A binder for this site on ribonuclease VapC from Verrucomicrobiota must cover a chemically mixed, largely helical surface, where leucines, prolines and aromatic rings lie near arginines and an aspartate. Burying nonpolar groups is favorable, but any charge buried with them needs a partner. All structures described here, and all gains, losses and ties in binding, are computed rather than measured.

Target sequence: MILDTCALLWLPSGDPRLTPQARERLAAERTVSFCAISAFEIALKVRDRKLELPLPPARWVRAMVDHYGLTEIPLDAELCAAAAALPPYHRDPADRFIIAAAQRLRLPVVTVDQRFAAYGVELVH

Starting nanobody sequence: EVQLVESGGGLVQPGGSLRLSCAASGFTSRINSMAWFRQAPGKEREFVAESYRGGYIEYGASVVGRFTMSRDDSKNTVYLQMNSLRAEDTAVYYCAAVTFDVSGRIYEYWGQGTLVTVSS

Structure prediction before any mutation:
Amino acid sequence: MILDTCALLWLPSGDPRLTPQARERLAAERTVSFCAISAFEIALKVRDRKLELPLPPARWVRAMVDHYGLTEIPLDAELCAAAAALPPYHRDPADRFIIAAAQRLRLPVVTVDQRFAAYGVELVH
Amino acid sequence: EVQLVESGGGLVQPGGSLRLSCAASGFTSRINSMAWFRQAPGKEREFVAESYRGGYIEYGASVVGRFTMSRDDSKNTVYLQMNSLRAEDTAVYYCAAVTFDVSGRIYEYWGQGTLVTVSS
């Protein structure tokens, strides 16, 4: 499964928008991933004072990776090109990278954003 | 809940070496990572190195290749081996620890610091 940026943020906070059912499925998964673009989005929100974290963003992301055993999906040229080529149902650049990653890897996305389904991506919420 | 005590600071000549220690006590089983930071007078605190429970170690760009971080889990202690010291390495060195509680909440703890002076 791939966490979207919101799901990644909700994981350590206990936020109920990441449901008990989603948390159980995450705990049962052998591999839980996130796209590297989520680290960029988090850092921007902290810079713009729209998000507070207990650590600077880079250290927060590393702590999350180590504690939860997350797999980072890197941004490569093919993924970037695929994200740019997506139909314009969802215009947020960060979410387009996550959608493209989910399509390439054929993995479901943990998200509350129903617009991901327009791209044939399975949603977990 | 976690206490950190740094030691090993002192006066050293340029090009010299020094080894810092940071001993953790309290609920050390919850420690996810331990880190070194430094602060020179009039400057902002600078990241030096961090060691994670899973074995990953990261270094600040200004110290990579000269400093080595290591860990002794039996003593709940991390070390910073500082080689090829320069005047710009003069700072108070702080140990920090990151914990996750049972709810997944992240906390950060700091030591009191140990002074390193690099001077001829």

Numbering is sequential along each chain and follows no antibody scheme. All mutations are in the binder, and each candidate is made from and compared with the reference, the best design so far. Initially, the binder's CDR2 lies against target Arg59, Arg62, Ala63 and Asp66, while CDR3 reaches target Pro54, Leu55, Trp60 and His67.

Asp101→Thr probably leaves the binder holding the target far less tightly. This CDR3 aspartate has no steady target contact, and the candidate cannot be placed reliably. Contacts do not explain the loss, although the carboxylate may help shape the loop.

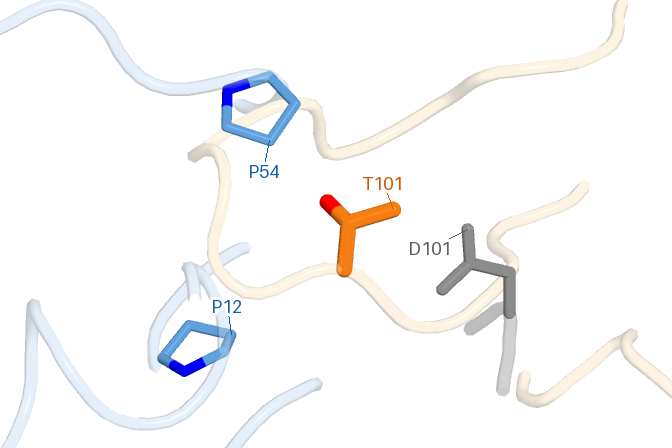
Asp101→Thr is laid onto the earlier pose near target Pro12 and Pro54, with the old side chain gray, the new one orange and target residues blue. Here and below, any dashes link polar atoms that lie close in one sampled model; the text follows the consensus of the predictions, so the two can differ.

Variant Phe100→Trp behaves in the model as a severely compromised binder. The CDR3 phenylalanine rests against target Ala63 and His67, whereas the tryptophan variant has no dependable binding geometry. The larger indole may not fit against this helix.

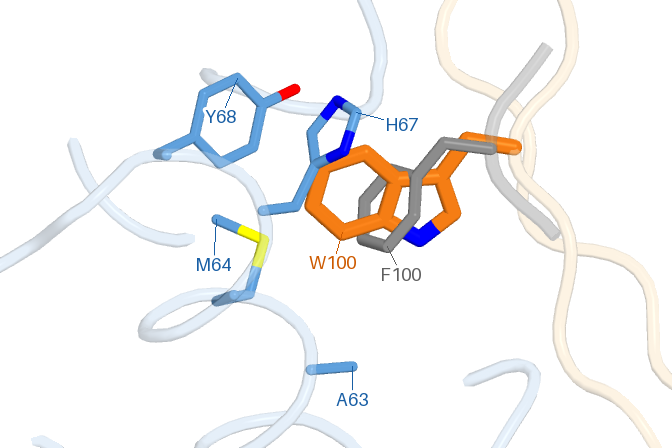
Phe100→Trp is laid onto the earlier pose beside target Ala63, Met64, His67 and Tyr68.

Asn32→Ile + Tyr52→Pro is likely to be highly detrimental to binding. In the reference, CDR1 Asn32 grazes target Ala63, Asp66 and His67, and CDR2 Tyr52 covers target Arg62, Ala63 and Asp66. The candidate's placement is uncertain. Removing a polar amide, or trading a broad ring for a backbone-constraining proline, could each be responsible.

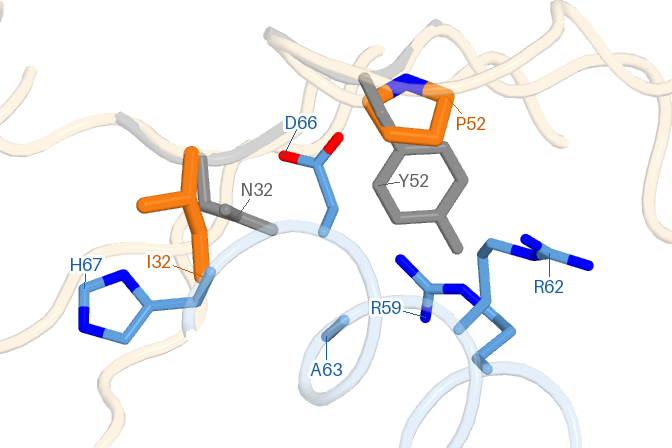
Asn32→Ile + Tyr52→Pro is laid onto the earlier pose near target Arg62, Ala63, Asp66 and His67.

As a result of Tyr56→Phe + Phe100→Ile, predicted affinity decreases sharply. CDR2 Tyr56 originally leans on target Arg62, and binder Phe100 on target Ala63 and His67, but no trustworthy complex emerges after mutation. The lost hydroxyl and the new branched side chain cannot be judged separately.

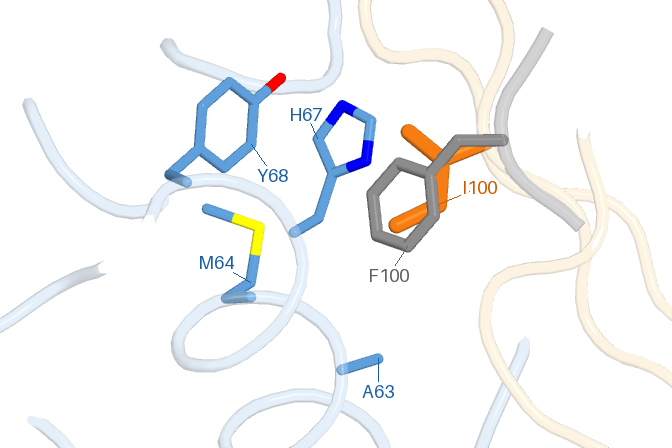
Phe100→Ile is shown with target Ala63, Met64, His67 and Tyr68.

Gly54→Lys probably makes the binder grip the target more tightly. The CDR2 glycine offers only a backbone hydrogen bond to target Asp66. Lysine keeps it, lies along the aspartate and also hydrogen-bonds to that residue's backbone. A long, positive side chain plausibly suits this acidic spot, and the candidate becomes the reference.

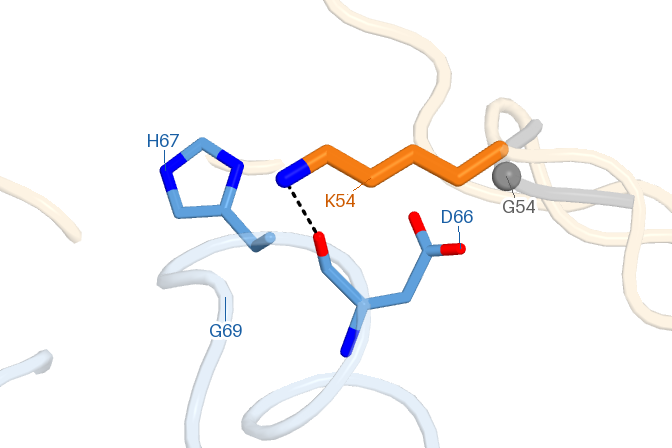
Gly54→Lys is shown with target Asp66, His67 and Gly69.

Variant Arg105→Pro is modelled as a much weaker binder. CDR3 Arg105 forms a main-chain hydrogen bond with target Pro12, whereas the proline, in a shifted pose, meets target Leu55, Trp60, Ala63 and Met64. Although other contacts form, binder Glu50 loses its salt bridge to target Arg59 and binder Asn32 its hydrogen bond to target Asp66. The new nonpolar contact apparently does not repay the rearrangement.

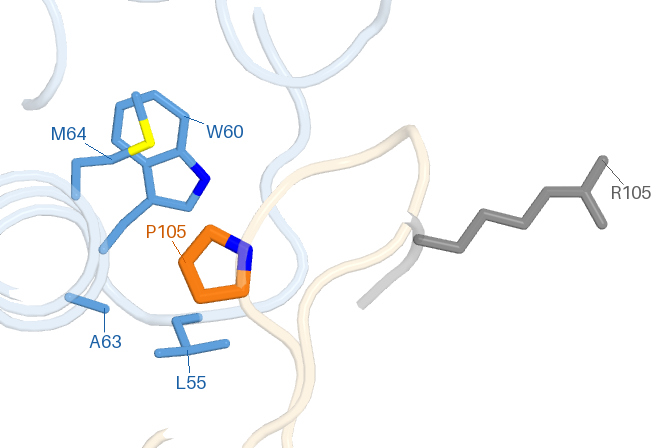
Arg105→Pro is shown near target Leu55, Trp60, Ala63 and Met64, with the old binder laid onto the new pose.

Glu108→Val is likely to be strongly beneficial for binding. The CDR3 glutamate forms a salt bridge with target Arg59 but also lies against nonpolar target Leu55. Valine gives up the bridge and contacts both Pro54 and Leu55 of the target. In the binder framework, Phe37 gains target Leu55 and Pro56, and Phe47 gains target Arg59, while a few contacts elsewhere lapse, including binder Lys54's backbone bond to target Asp66. Removing a charge from this hydrophobic patch seems worth more than the ion pair. The new reference carries Lys54 and Val108.

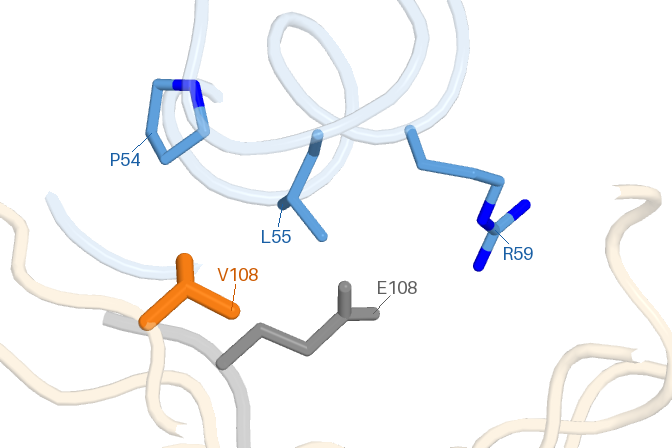
Glu108→Val is shown with target Pro54, Leu55 and Arg59.

With Arg105→Pro on this background, computed affinity falls steeply. The arginine now lies against target Ser13 and Gly14, while proline only brushes target Pro12 and Ser13. Neighboring binder Ile106 gains target Met64 but loses its main-chain hydrogen bond with target Pro12. Proline's restricted backbone may prevent CDR3 from aligning with this stretch.

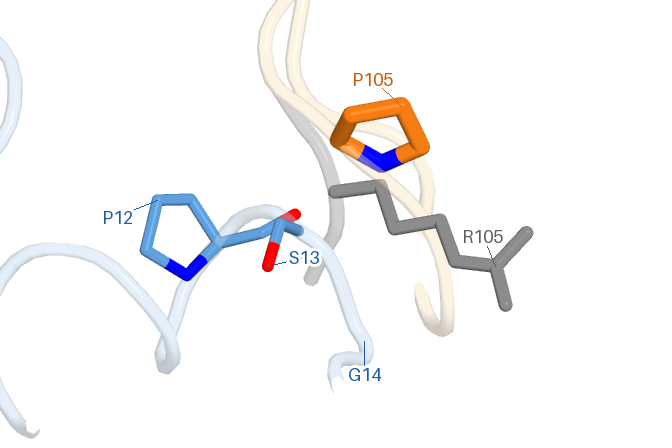
Arg105→Pro is shown with target Pro12, Ser13 and Gly14.

Phe100→Gly probably leaves the binder holding the target about as tightly, and the reference is unchanged. The ring's contacts with target Ala63, His67 and Tyr68 shrink to a slight touch on His67, and several binder hydrogen bonds to target Asp66 disappear. Meanwhile, binder Ile106 reaches target Trp60 and Met64, and binder Asn32 bonds to target His67. These gains may compensate, so the ring appears dispensable despite its contacts.

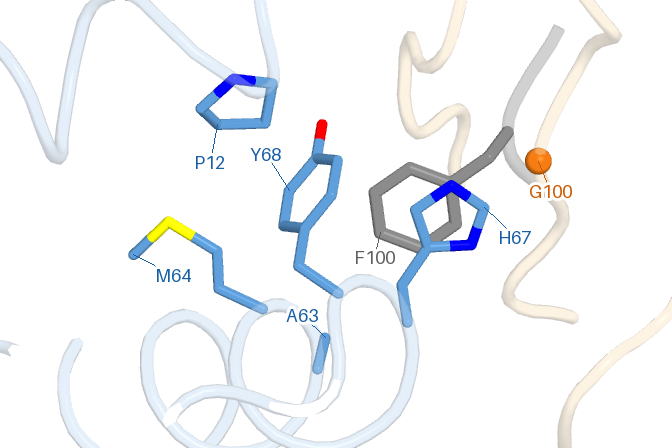
Phe100→Gly is shown with target Ala63, Met64, His67 and Tyr68.

Variant Gly104→Leu behaves computationally as a badly compromised binder. Both residues hydrogen-bond through the CDR3 backbone to target Tyr68, and the candidate even gains hydrogen bonds to target His67 and Pro12. The contacts therefore do not account for the result. The loop may need glycine's small size or conformational freedom.

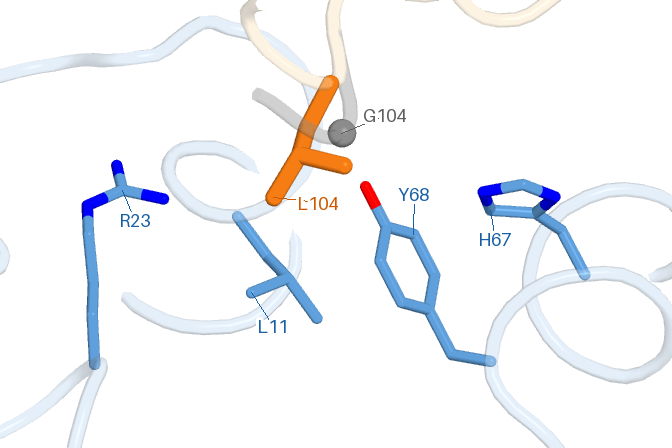
Gly104→Leu is shown with target Leu11, Arg23, His67 and Tyr68.

Tyr56→Phe + Phe100→Tyr is expected to be very detrimental to binding. Binder Phe56 still touches target Arg62 but cannot make the tyrosine's hydrogen bonds to target Arg62 and Asp66. Binder Tyr100 bonds to the backbone of target Ala63 and stays against His67, but leaves Tyr68. Either the removed hydroxyl or the added one could be costly, since neither is tested alone.

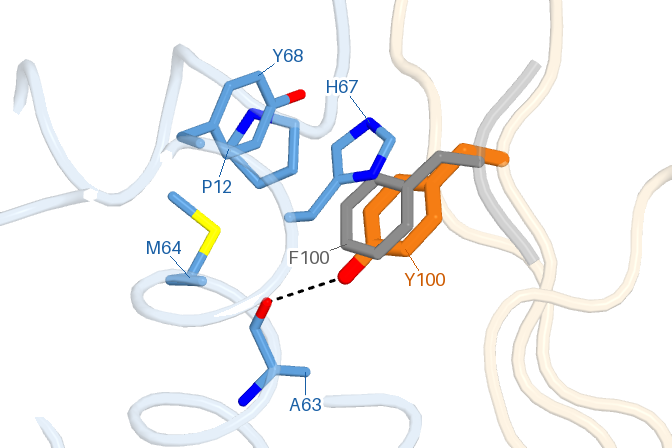
Phe100→Tyr is shown with target Ala63, Met64, His67 and Tyr68.

As a result of Ser103→Gly + Arg105→Pro, predicted affinity decreases greatly. CDR3 Ser103 has no steady contact, and glycine only grazes target Gly14. Proline again trades contact with target Ser13 and Gly14 for a faint touch on Pro12 and Ser13. Binder Gly104 and Ile106 lose their backbone bonds to target Tyr68 and Pro12, respectively, and binder Lys54 loses a salt bridge to target Asp66. Proline alone already gives a large predicted loss, which the added glycine does not rescue.

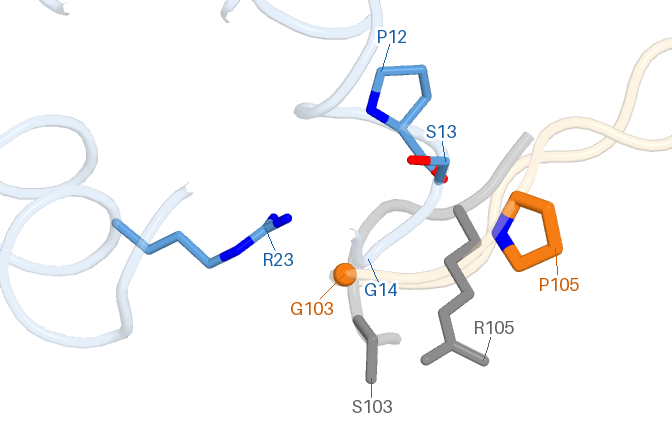
Ser103→Gly + Arg105→Pro is shown with target Pro12, Ser13, Gly14 and Arg23.

Tyr52→Phe + Arg105→Ile probably leaves the binder bound more tightly. Binder Phe52 keeps the ring contacts with target Arg62 and Asp66 without the hydrogen bond to target Arg59, and binder Ile105 keeps target Gly14 but not Ser13. Binder Asn32 switches its hydrogen bond from target Asp66 to His67, and binder Tyr56 releases target Arg62. Both mutations reduce polarity and may make burial cheaper, but the contacts show no clear source for the gain. Neither can be credited alone, and both enter the reference.

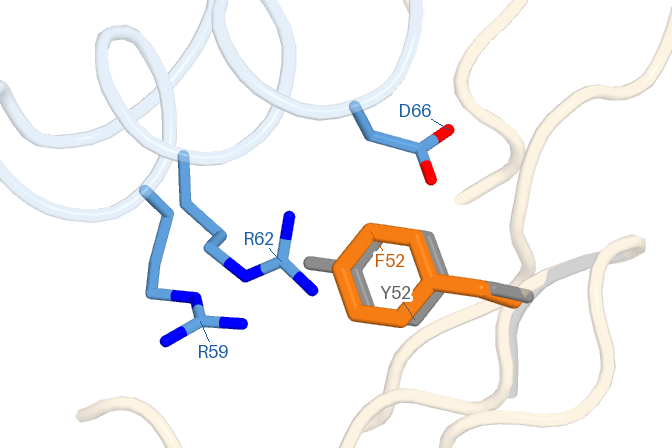
Tyr52→Phe is shown with target Arg59, Arg62 and Asp66.

Variant Ile105→Gly is predicted to be a weaker binder. Isoleucine's contact with target Gly14 gives way to a main-chain hydrogen bond with target Pro12. Binder Ile106 loses both its bond and its packing with that proline, and the salt bridge from binder Lys54 to target Asp66 breaks. A side chain at position 105 may help hold the loop in register.

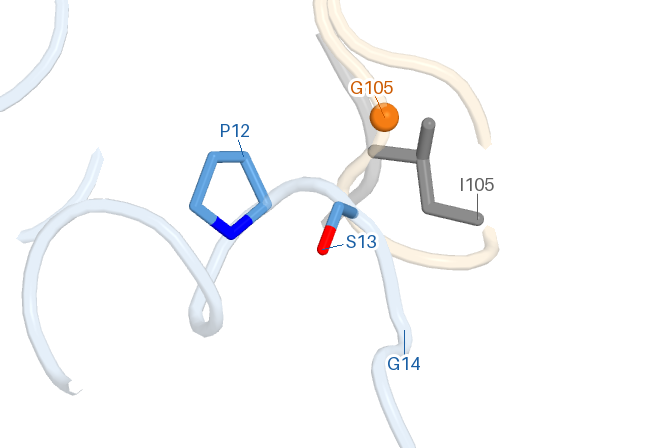
Ile105→Gly is shown with target Pro12, Ser13 and Gly14.

Phe100→Trp + Val108→Leu is likely to harm binding severely. In the reference, binder Phe100 contacts target Ala63, His67 and Tyr68, and binder Val108 contacts target Pro54 and Leu55. With both enlarged, the binder's position becomes uncertain. Tryptophan alone has a similar effect on the starting design, so little can be concluded about leucine.

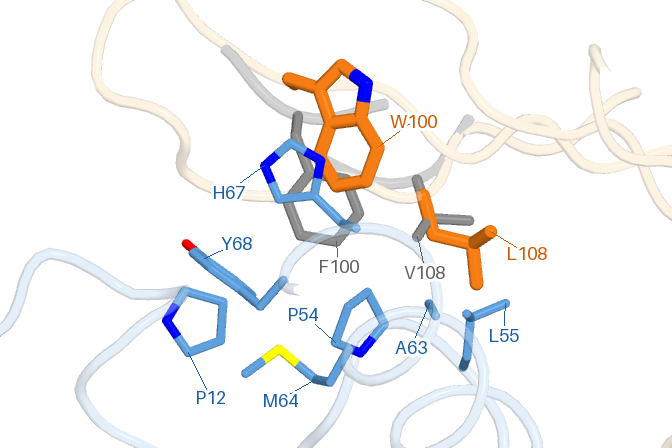
Phe100→Trp + Val108→Leu is laid onto the earlier pose near target Pro54, Leu55, Ala63, His67 and Tyr68.

Following Ile105→Asn + Val108→Tyr, modelled affinity drops markedly. Binder Asn105 replaces packing against target Gly14 with a hydrogen bond to its backbone. Binder Tyr108 retains target Pro54 and Leu55, and also contacts and hydrogen-bonds to target Trp60. However, binder Asn32 loses its bond to target His67, and binder Lys54 its salt bridge to target Asp66. Added polarity or bulk may unsettle the interface, but the two mutations are not separated.

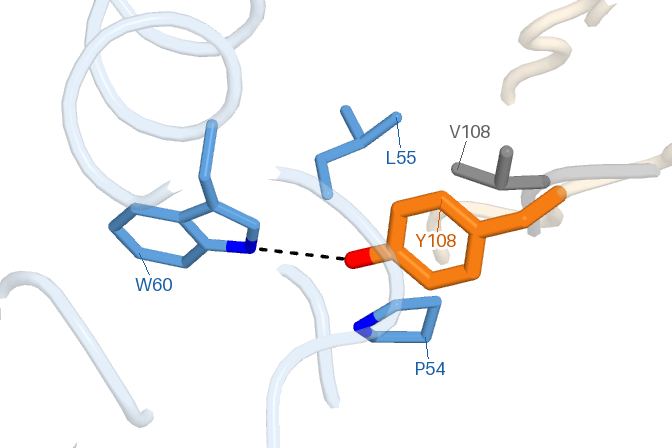
Val108→Tyr is shown with target Pro54, Leu55 and Trp60.

The best design overall carries Tyr52→Phe + Gly54→Lys + Arg105→Ile + Glu108→Val. It is predicted to bind far better than the start, through a confidently modelled interface.

Final nanobody sequence: EVQLVESGGGLVQPGGSLRLSCAASGFTSRINSMAWFRQAPGKEREFVAESFRKGYIEYGASVVGRFTMSRDDSKNTVYLQMNSLRAEDTAVYYCAAVTFDVSGIIYVYWGQGTLVTVSS

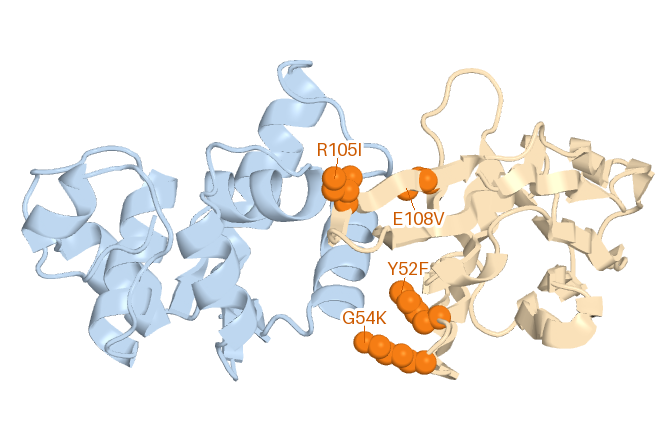
The final complex is shown with the target pale blue, the binder pale orange and the side chains that differ from the start as orange spheres.

The predictions favor nonpolar cover for target Pro54, Leu55 and Pro56, with compact Val108 preferred to glutamate and supported by binder Phe37, Val98 and Trp110. On the adjoining helix, they favor complementary charges: binder Lys54 pairs with target Asp66, binder Glu50 with target Arg59, and binder Glu58 with target Arg59 and Arg62, although neither glutamate is tested by mutation. Binder Phe52 lays an aromatic ring over target Arg62 and Asp66, and binder Asn32 offers an amide to target His67.

In CDR3, the predictions favor keeping Asp101, glycine at 104 and a substantial side chain such as isoleucine at 105, preserving the backbone bonds from binder Gly104 to target Tyr68 and from binder Ile106 to target Pro12. Binder position 100 accepts phenylalanine or glycine. Tryptophan at 100, threonine at 101, leucine at 104, and proline or glycine at 105 are disfavored, and additional contacts alone do not ensure tighter predicted binding.